A Minibinder Against a Toxin-Binding Antitoxin Domain from Desulfovibrio

The target is an antitoxin Xre/MbcA/ParS-like toxin-binding domain-containing protein from unclassified Desulfovibrio. The binder is a minibinder of 67 residues.

Target sequence: MPATCQTQAPVSRHAASPIVDFSAKADRDRLSPSAIKGFCNIMAKWSIRDADAKALLGVVSNGRYYVMKKAPESALLSQDELHRVSFLVGIFKALHILFGEELADAWVQRPNQNRIFRGATPLAYLIRGGLPAFQTVRRLLDARRGGQA

Starting binder sequence: EEDKKEIIKMINRLTEKAKKRGNSKMADMVEALLLEYIVNPEDKFYKAIKKEGDEEKLEKFVEKLMK

Computed backbone of the complex, before any changes:
Amino acid sequence: MPATCQTQAPVSRHAASPIVDFSAKADRDRLSPSAIKGFCNIMAKWSIRDADAKALLGVVSNGRYYVMKKAPESALLSQDELHRVSFLVGIFKALHILFGEELADAWVQRPNQNRIFRGATPLAYLIRGGLPAFQTVRRLLDARRGGQA
Amino acid sequence: EEDKKEIIKMINRLTEKAKKRGNSKMADMVEALLLEYIVNPEDKFYKAIKKEGDEEKLEKFVEKLMK
Repeated sequence: MPATCQTQAPVSRHAASPIVDFSAKADRDRLSPSAIKGFCNIMAKWSIRDADAKALLGVVSNGRYYVMKKAPESALLSQDELHRVSFLVGIFKALHILFGEELADAWVQRPNQNRIFRGATPLAYLIRGGLPAFQTVRRLLDARRGGQA
Repeated sequence: EEDKKEIIKMINRLTEKAKKRGNSKMADMVEALLLEYIVNPEDKFYKAIKKEGDEEKLEKFVEKLMK
């Protein structure tokens, strides 16, 4: 008889460890209000215009974007949108580990000479490239941290 | 694996602490870190705060983010 893979609660280490990926709708729905609120806080800290914030989140509909912003407790984010928020939180965190508060919040809108940005802003790079660009920027910042917590 | 459970418990405790104190912005940002942790649990930041007693360090860091 195989081990009890069907106890009332998930019994696998994957399910018991909180590796909540975003594949389950219930998990996405539970996380969505916090994600939108965190996202909006970051956009405010970075002084991002709504048009650019909408682009960062990958939301096409203006109506949906503004409803989520006004009523975050009712927000329901897709898997892609949750990943976008997660990486943006990570970028925000990494910037505050690396820099003082003023530069940390200004960084995404400052023209950047790194070969990745080629003189454009990191914000423009993130908007243009979507999730792959978010990953690239996160890896760039992590490399600068050199293991700095 | 036990380390992952400890980080999530720490985040949840701080979220509830902030909610009880009426600090909704703090609670929101602490919960936002959970989303990042789900995607990037191996980040050195989380490894550095996994020891017992480092909850205060996490709280101070989130306060810094909120400034």

The target site is mostly helical. Its greasy surface includes Leu31, Ala35, Val85, Val89, Phe92 and Ile97, with Ser34 and Ser86 among them. Positive charges come from Lys37, Lys93, Arg138 and Arg145, and a loop from Pro18 to Phe22 lies at one edge. The binder's second helix supplies much of the interface: Asp28, Met29, Glu31, Leu35, Glu36, Ile38 and Val39 all touch the target. Asp43 follows in a loop, and Phe45, Phe61 and Leu65 come from later helices. Everything below is computed, not measured: a structure prediction model supplies the poses, and its score for the interface ranks each variant. Each trial starts from the current lead, which changes only when a variant ranks above it.

Trial 1 combines three substitutions: glutamine in place of Glu31, lysine in place of Glu36 and leucine in place of Phe45. Predicted affinity falls sharply, and the lead is unchanged. In the lead, Glu31 hydrogen-bonds to target Ser34, Glu36 forms salt bridges with target Lys93 and Arg138, and Phe45 packs against Lys93 and Ile97. The model settles on no reliable pose for the variant, so its contacts cannot be read. Lysine at 36 would set positive charge against positive charge, a likely part of the problem.

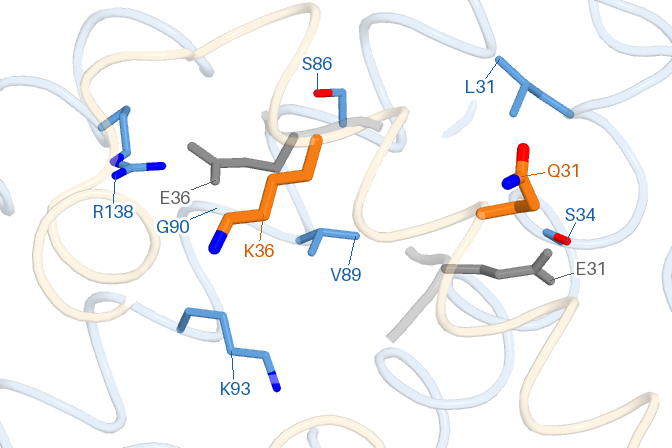
Lysine in place of Glu36 and glutamine in place of Glu31, near target residues Ser34, Val89, Lys93 and Arg138; the old side chains are gray, the new ones orange and the target's residues blue. The close-ups each come from a single predicted structure, whose polar contacts are dashed; the discussion ignores those that don't recur across predictions.

Trial 2 places asparagine at Leu35, arginine at Glu36 and arginine at Ile38. The variant scores far below the current lead, which stays. Leu35 packs on target Ala35, Val85 and Ser86, while Ile38 packs on Val20, Asp21 and Phe22. Again no dependable pose emerges. All three substitutions put polar or positively charged groups where the lead has greasy or acidic ones, which probably suits this surface poorly.

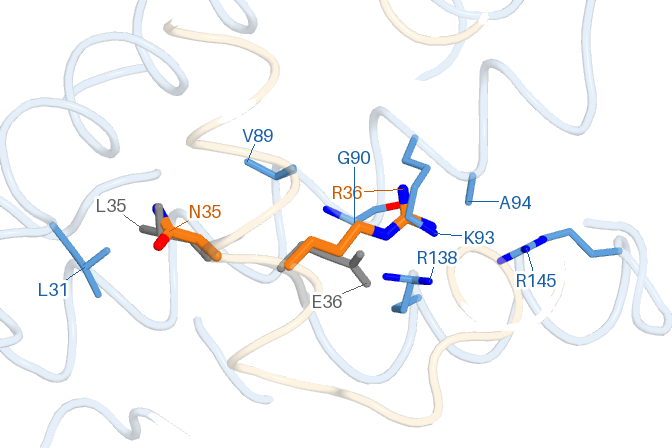
Arginine in place of Glu36 and asparagine in place of Leu35, with the variant laid onto the earlier design's pose, near target residues Leu31, Val89, Lys93 and Arg138.

Trial 3 brings alanine in place of Ile8, leucine in place of Ala32 and glutamine in place of Leu35. This combination is predicted to be strongly deleterious, and the lead stands. Ala8 loses the packing on target Pro18. Leu32 gains packing on Ala35, Gly38 and Val89. Gln35 keeps its backbone hydrogen bond to Ser86 and adds a side-chain one to the backbone of Leu31, but gives up Val85. Perhaps a polar side chain pays too much to sit among greasy neighbours.

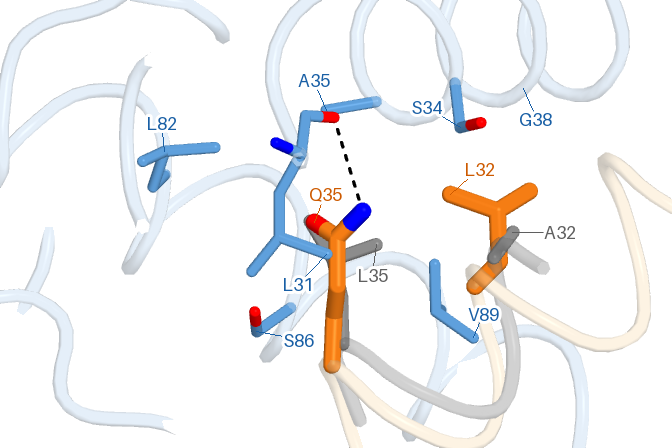
Glutamine in place of Leu35 and leucine in place of Ala32, near target residues Leu31, Ala35, Ser86 and Val89.

In trial 4, glutamine replaces Met29, threonine replaces Leu35 and asparagine replaces Ile38. Predicted binding is much weaker, so nothing is carried forward. Met29 had packed on target Asn41 and Phe92; Gln29 makes only glancing contact there. Thr35 retains Ser86 but not Ala35 or Val85, and Asn38 loses its firm hold on the Val20 to Phe22 loop. The likely common thread is lost greasy contact, though the three shares cannot be separated.

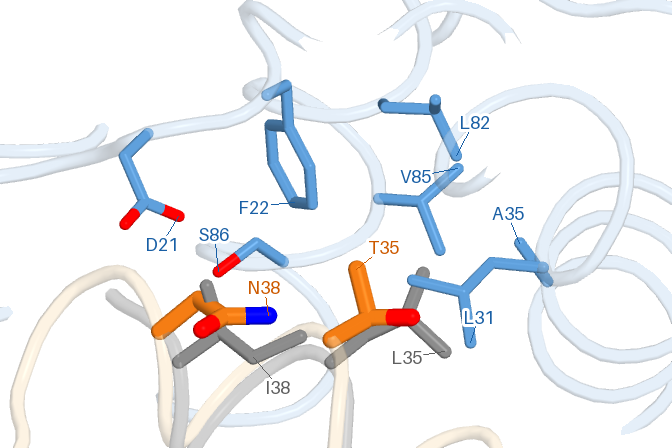
Threonine in place of Leu35 and asparagine in place of Ile38, near target residues Phe22, Ala35, Val85 and Ser86.

Trial 5 pairs phenylalanine in place of Met29 with proline in place of Leu35. The pair ranks far lower than the lead, which is kept. Phe29 still packs on target Phe92 but no longer on Asn41. Pro35 keeps the backbone hydrogen bond to Ser86 and loses all of the side-chain packing. Proline also fits poorly within a helix, a plausible reason for the drop.

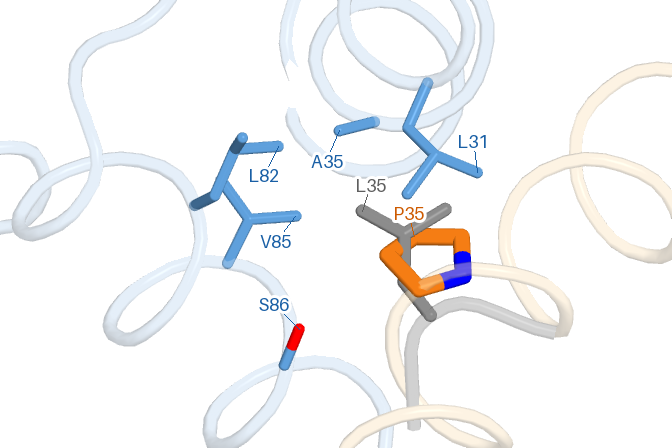
Proline in place of Leu35, near target residues Leu31, Ala35, Val85 and Ser86.

Trial 6 has lysine in place of Glu36, leucine in place of Ile38 and alanine in place of Val39. Predicted affinity drops steeply; the lead does not change. The binder now sits differently on the target. Lys36 has no steady partner, Leu38 moves to Ile42, Val89 and Phe92, and Ala39 touches Ser34 instead of Phe22, Ser86 and Phe87. The lost attraction between Glu36 and the target's positive charges may contribute, but the shifted pose blurs any single cause.

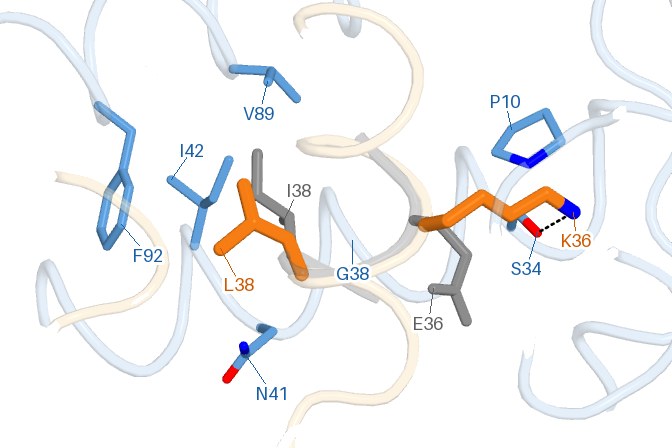
Leucine in place of Ile38 and lysine in place of Glu36, with the old binder laid onto the new pose, near target residues Ser34, Asn41, Val89 and Phe92.

Trial 7 puts tyrosine in place of Glu36 and asparagine in place of Lys44. The result is predicted to be severely deleterious, and the lead remains. Glu36 had bridged target Lys93 and Arg138; Lys44 had packed on Gly147. No trustworthy pose is found for the variant. Tyrosine lacks the negative charge those two target residues can pair with, which may matter here.

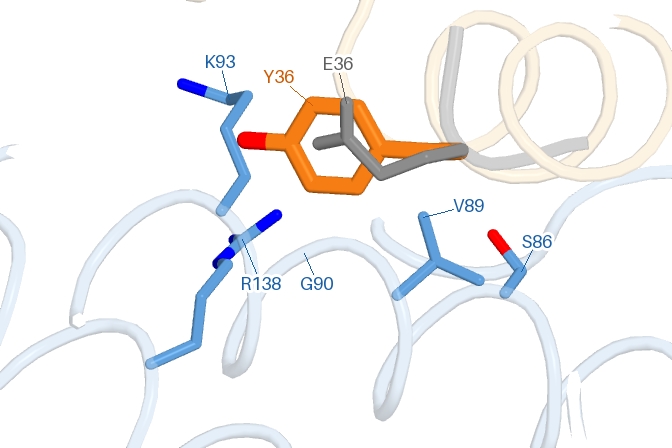
Tyrosine in place of Glu36, near target residues Val89, Gly90, Lys93 and Arg138.

Trial 8 introduces isoleucine in place of Met29, leucine in place of Glu31 and leucine in place of Ala32. It scores far below the lead, which is retained. Ile29 loses steady contact, and Leu31 packs on target Ser34 without the hydrogen bond. Leu32 adds packing on Ala35, Gly38 and Val89, yet Phe45 and Phe61 both lose Ile97. The extra bulk at 32 evidently does not make up for the rest.

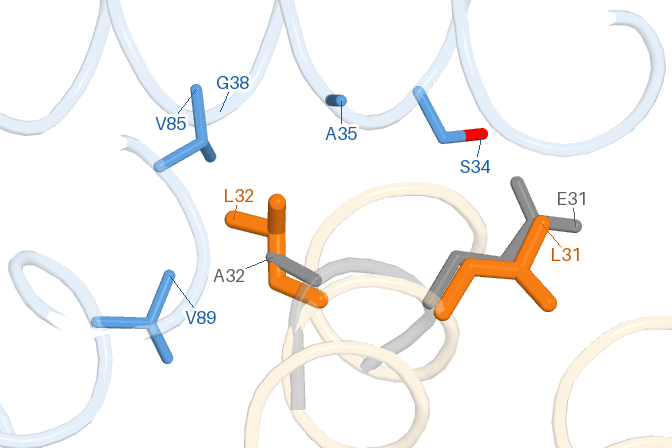
Leucine in place of Ala32 and leucine in place of Glu31, near target residues Ser34, Ala35, Gly38 and Val89.

Trial 9 consists of valine in place of Lys4, serine in place of Asp43 and tyrosine in place of Leu65. Predicted binding weakens greatly, and the lead holds. Asp43 had formed salt bridges with target Lys93, Arg138 and Arg145; Ser43 keeps only a hydrogen bond to Lys93. Tyr65 still packs on Phe92 and His96, and Lys4 had touched Pro18 only lightly. The loss of negative charge at 43 is the clearest candidate cause.

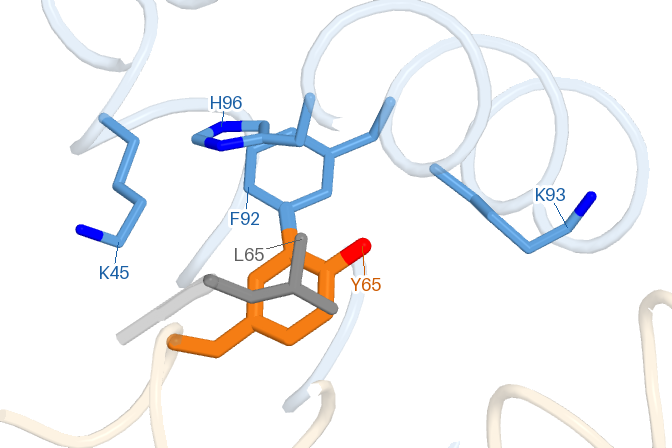
Tyrosine in place of Leu65, near target residues Lys45, Phe92, Lys93 and His96.

Trial 10 joins arginine in place of Lys4 to serine in place of Leu35. Predicted affinity falls, plainly but less drastically than in the trials so far, and the lead is unchanged. Arg4 gains packing on target Pro18. Ser35 holds the backbone hydrogen bond to Ser86 but loses the packing on Ala35, Val85 and Ser86. A small polar side chain probably fills this greasy spot poorly.

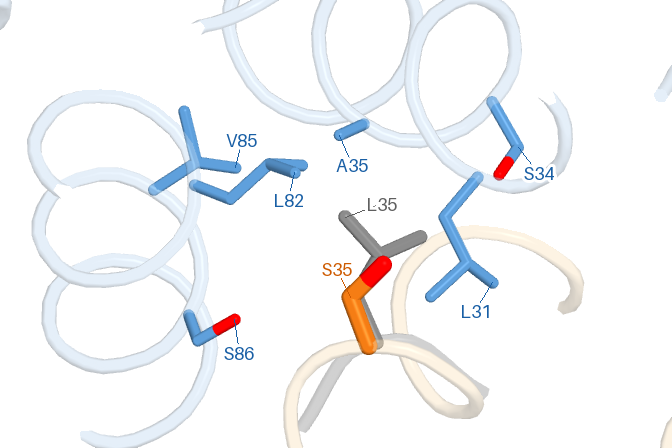
Serine in place of Leu35, near target residues Leu31, Ala35, Val85 and Ser86.

Trial 11 sets glutamine in place of Glu2 and leucine in place of Phe61. The change is predicted to be neutral, so the lead stays as it was. Residue 2 has no steady contact before or after. Leu61 still packs on target Lys93 but not on Ile97, and Phe45 loses its contacts with both. Leucine remains greasy, which may be why position 61 tolerates it.

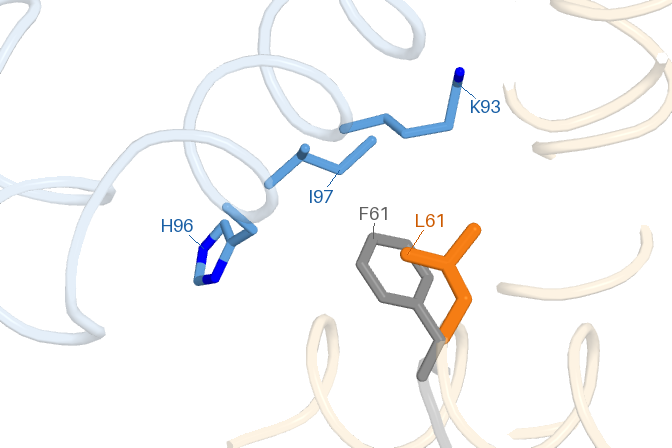
Leucine in place of Phe61, near target residues Lys93, His96 and Ile97.

Trial 12 makes three substitutions: valine in place of Leu35, tryptophan in place of Phe45 and methionine in place of Phe61. Predicted binding is stronger, and this variant becomes the current lead. Val35 still packs on target Ala35 and Ser86 and keeps the backbone hydrogen bond, though it drops Val85. Trp45 holds Lys93 and Ile97 and adds Ala149, while Met61 has no steady contact. The larger aromatic surface of tryptophan may help, but the gain belongs to the set.

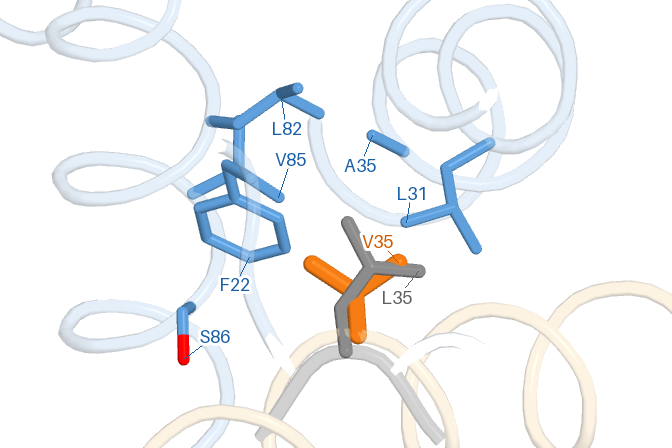
Valine in place of Leu35, near target residues Leu31, Ala35, Val85 and Ser86.

Trial 13, built on this new lead, has glutamate in place of Met29, leucine in place of Ile38 and glutamate in place of Asp43. The variant ranks far lower, and the lead is kept. Met29 packs on target Phe92, Ile38 on the loop from Ile19 to Phe22 and on Leu31, and Asp43 bridges Lys93, Arg138 and Arg145. No firm pose appears. Glu43 keeps the negative charge, so the charged side chain now at greasy position 29 is a more natural suspect.

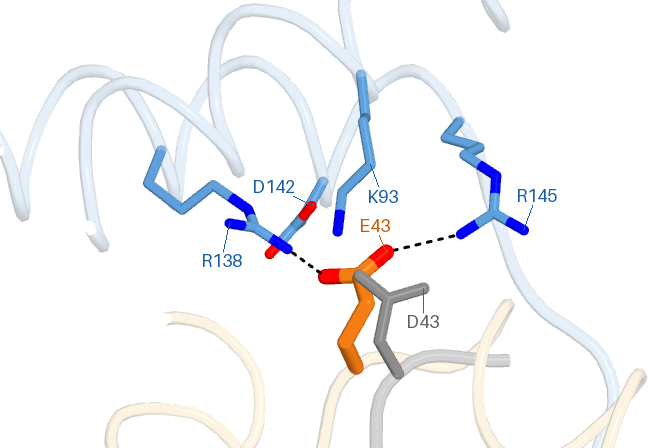
Glutamate in place of Asp43, near target residues Lys93, Arg138, Asp142 and Arg145.

Trial 14 carries phenylalanine in place of Asn40, glycine in place of Lys44 and glutamine in place of Lys67. Predicted affinity is essentially unchanged, and the lead remains. Phe40 packs on target Ser86, Phe87 and Arg138, where Asn40 had only brushed Arg138. Gly44 and Gln67 loosen their contacts with Gly147 and Glu101. Gains and losses may simply offset each other.

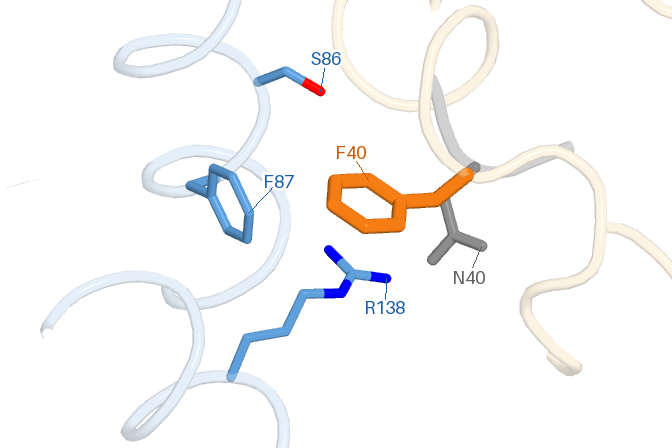
Phenylalanine in place of Asn40, near target residues Ser86, Phe87 and Arg138.

Trial 15 places glutamine at Glu31 and aspartate at Glu36. The pair scores above the lead and replaces it. Gln31 gives up a hydrogen bond to target Ser34 and a salt bridge with Lys37. Asp36 keeps both salt bridges, with Lys93 and Arg138, and gains a backbone hydrogen bond to Ser86. Nearby, Asp28 now hydrogen-bonds to Ser34. Retaining the acid at 36 probably matters, though the two substitutions are not separated.

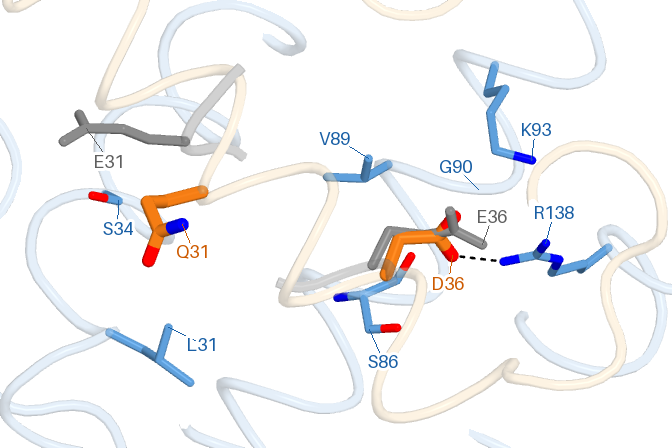
Aspartate in place of Glu36 and glutamine in place of Glu31, near target residues Ser34, Ser86, Lys93 and Arg138.

Trial 16, on the updated lead, features alanine in place of Asp28, isoleucine in place of Ala32 and asparagine in place of Glu52. It is predicted to be highly deleterious; the lead stands. Asp28 had bonded to target Ser34 and bridged Lys37, despite like charge near Glu73. Ala28 keeps only a backbone hydrogen bond to Ser34. Ile32 gains packing on Ala35, and residue 52 touches nothing. Losing the charge pair with Lys37 is a likely factor.

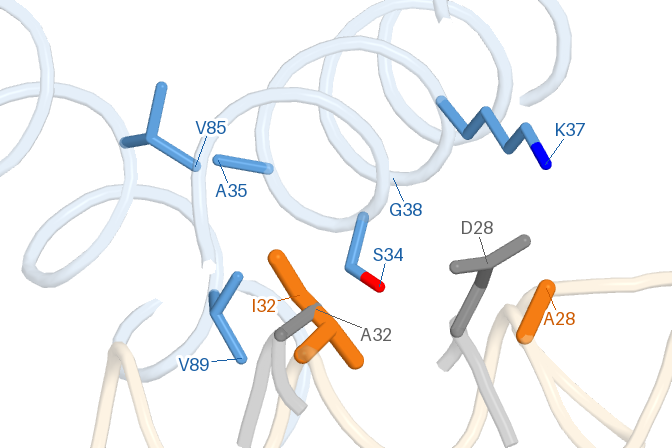
Isoleucine in place of Ala32 and alanine in place of Asp28, near target residues Ser34, Ala35, Lys37 and Val89.

Trial 17 again has alanine in place of Asp28, now with phenylalanine in place of Asn40 and glutamine in place of Lys67. Predicted binding is far weaker, and the lead is unchanged. Ala28 still packs on target Lys37 but loses the salt bridge and all contact with Ser34. Phe40 exchanges a hydrogen bond to Ser86 for packing on Phe87. Since the substitutions at 40 and 67 were part of a neutral set in trial 14, suspicion falls mainly on position 28.

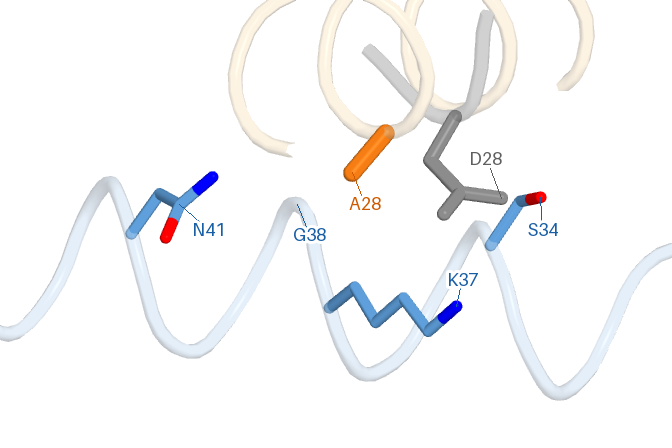
Alanine in place of Asp28, near target residues Ser34, Lys37, Gly38 and Asn41.

Trial 18 combines glycine in place of Asp36, asparagine in place of Leu65 and proline in place of Met66. Predicted affinity collapses, and the lead is retained. Asp36 had bridged target Lys93 and Arg138, and Leu65 had packed on Ile42 and Phe92. The model reaches no convincing pose. Glycine has no side chain with which to meet the positive charges, a probable contributor among the three.

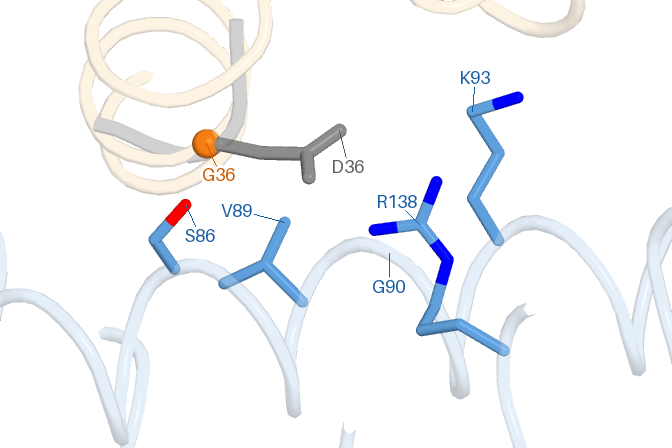
Glycine in place of Asp36, near target residues Ser86, Val89, Lys93 and Arg138.

The best design overall is therefore the variant from trial 15, with Gln31, Val35, Asp36, Trp45 and Met61. Its predicted affinity is plainly better than that of the starting design.

Final binder sequence: EEDKKEIIKMINRLTEKAKKRGNSKMADMVQALLVDYIVNPEDKWYKAIKKEGDEEKLEKMVEKLMK

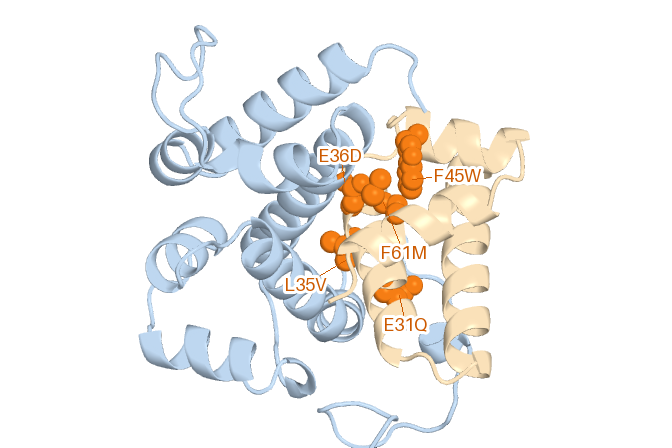
The whole final complex, with the target in pale blue, the binder in pale orange and the side chains that differ from the start as orange spheres.

What the predictions favor on this target is a greasy helix face flanked by acids. Position 36 calls for an acid facing Lys93 and Arg138: every set with lysine, arginine, tyrosine or glycine there falls sharply, while aspartate belongs to a set that improves. Asp28, opposite Ser34 and Lys37, is best kept, since both sets with alanine fail. Asp43 also appears valuable for its salt bridges, although neither serine nor glutamate was examined alone.

Position 35 favors a greasy side chain, leucine or valine, against Ala35 and Ser86; asparagine, glutamine, threonine, serine and proline all appear in weaker sets. Met29 and Ile38 look worth preserving, as every set that alters them loses, even with other greasy residues. A broad aromatic at 45, against Lys93 and Ile97, fits the best design, and position 61 is more forgiving. The things to avoid are positive charge at 36, polar groups at 35 and added bulk at 32, which gains contacts but never comes with a better score. Because most substitutions arrived in groups, these remain leanings rather than proofs.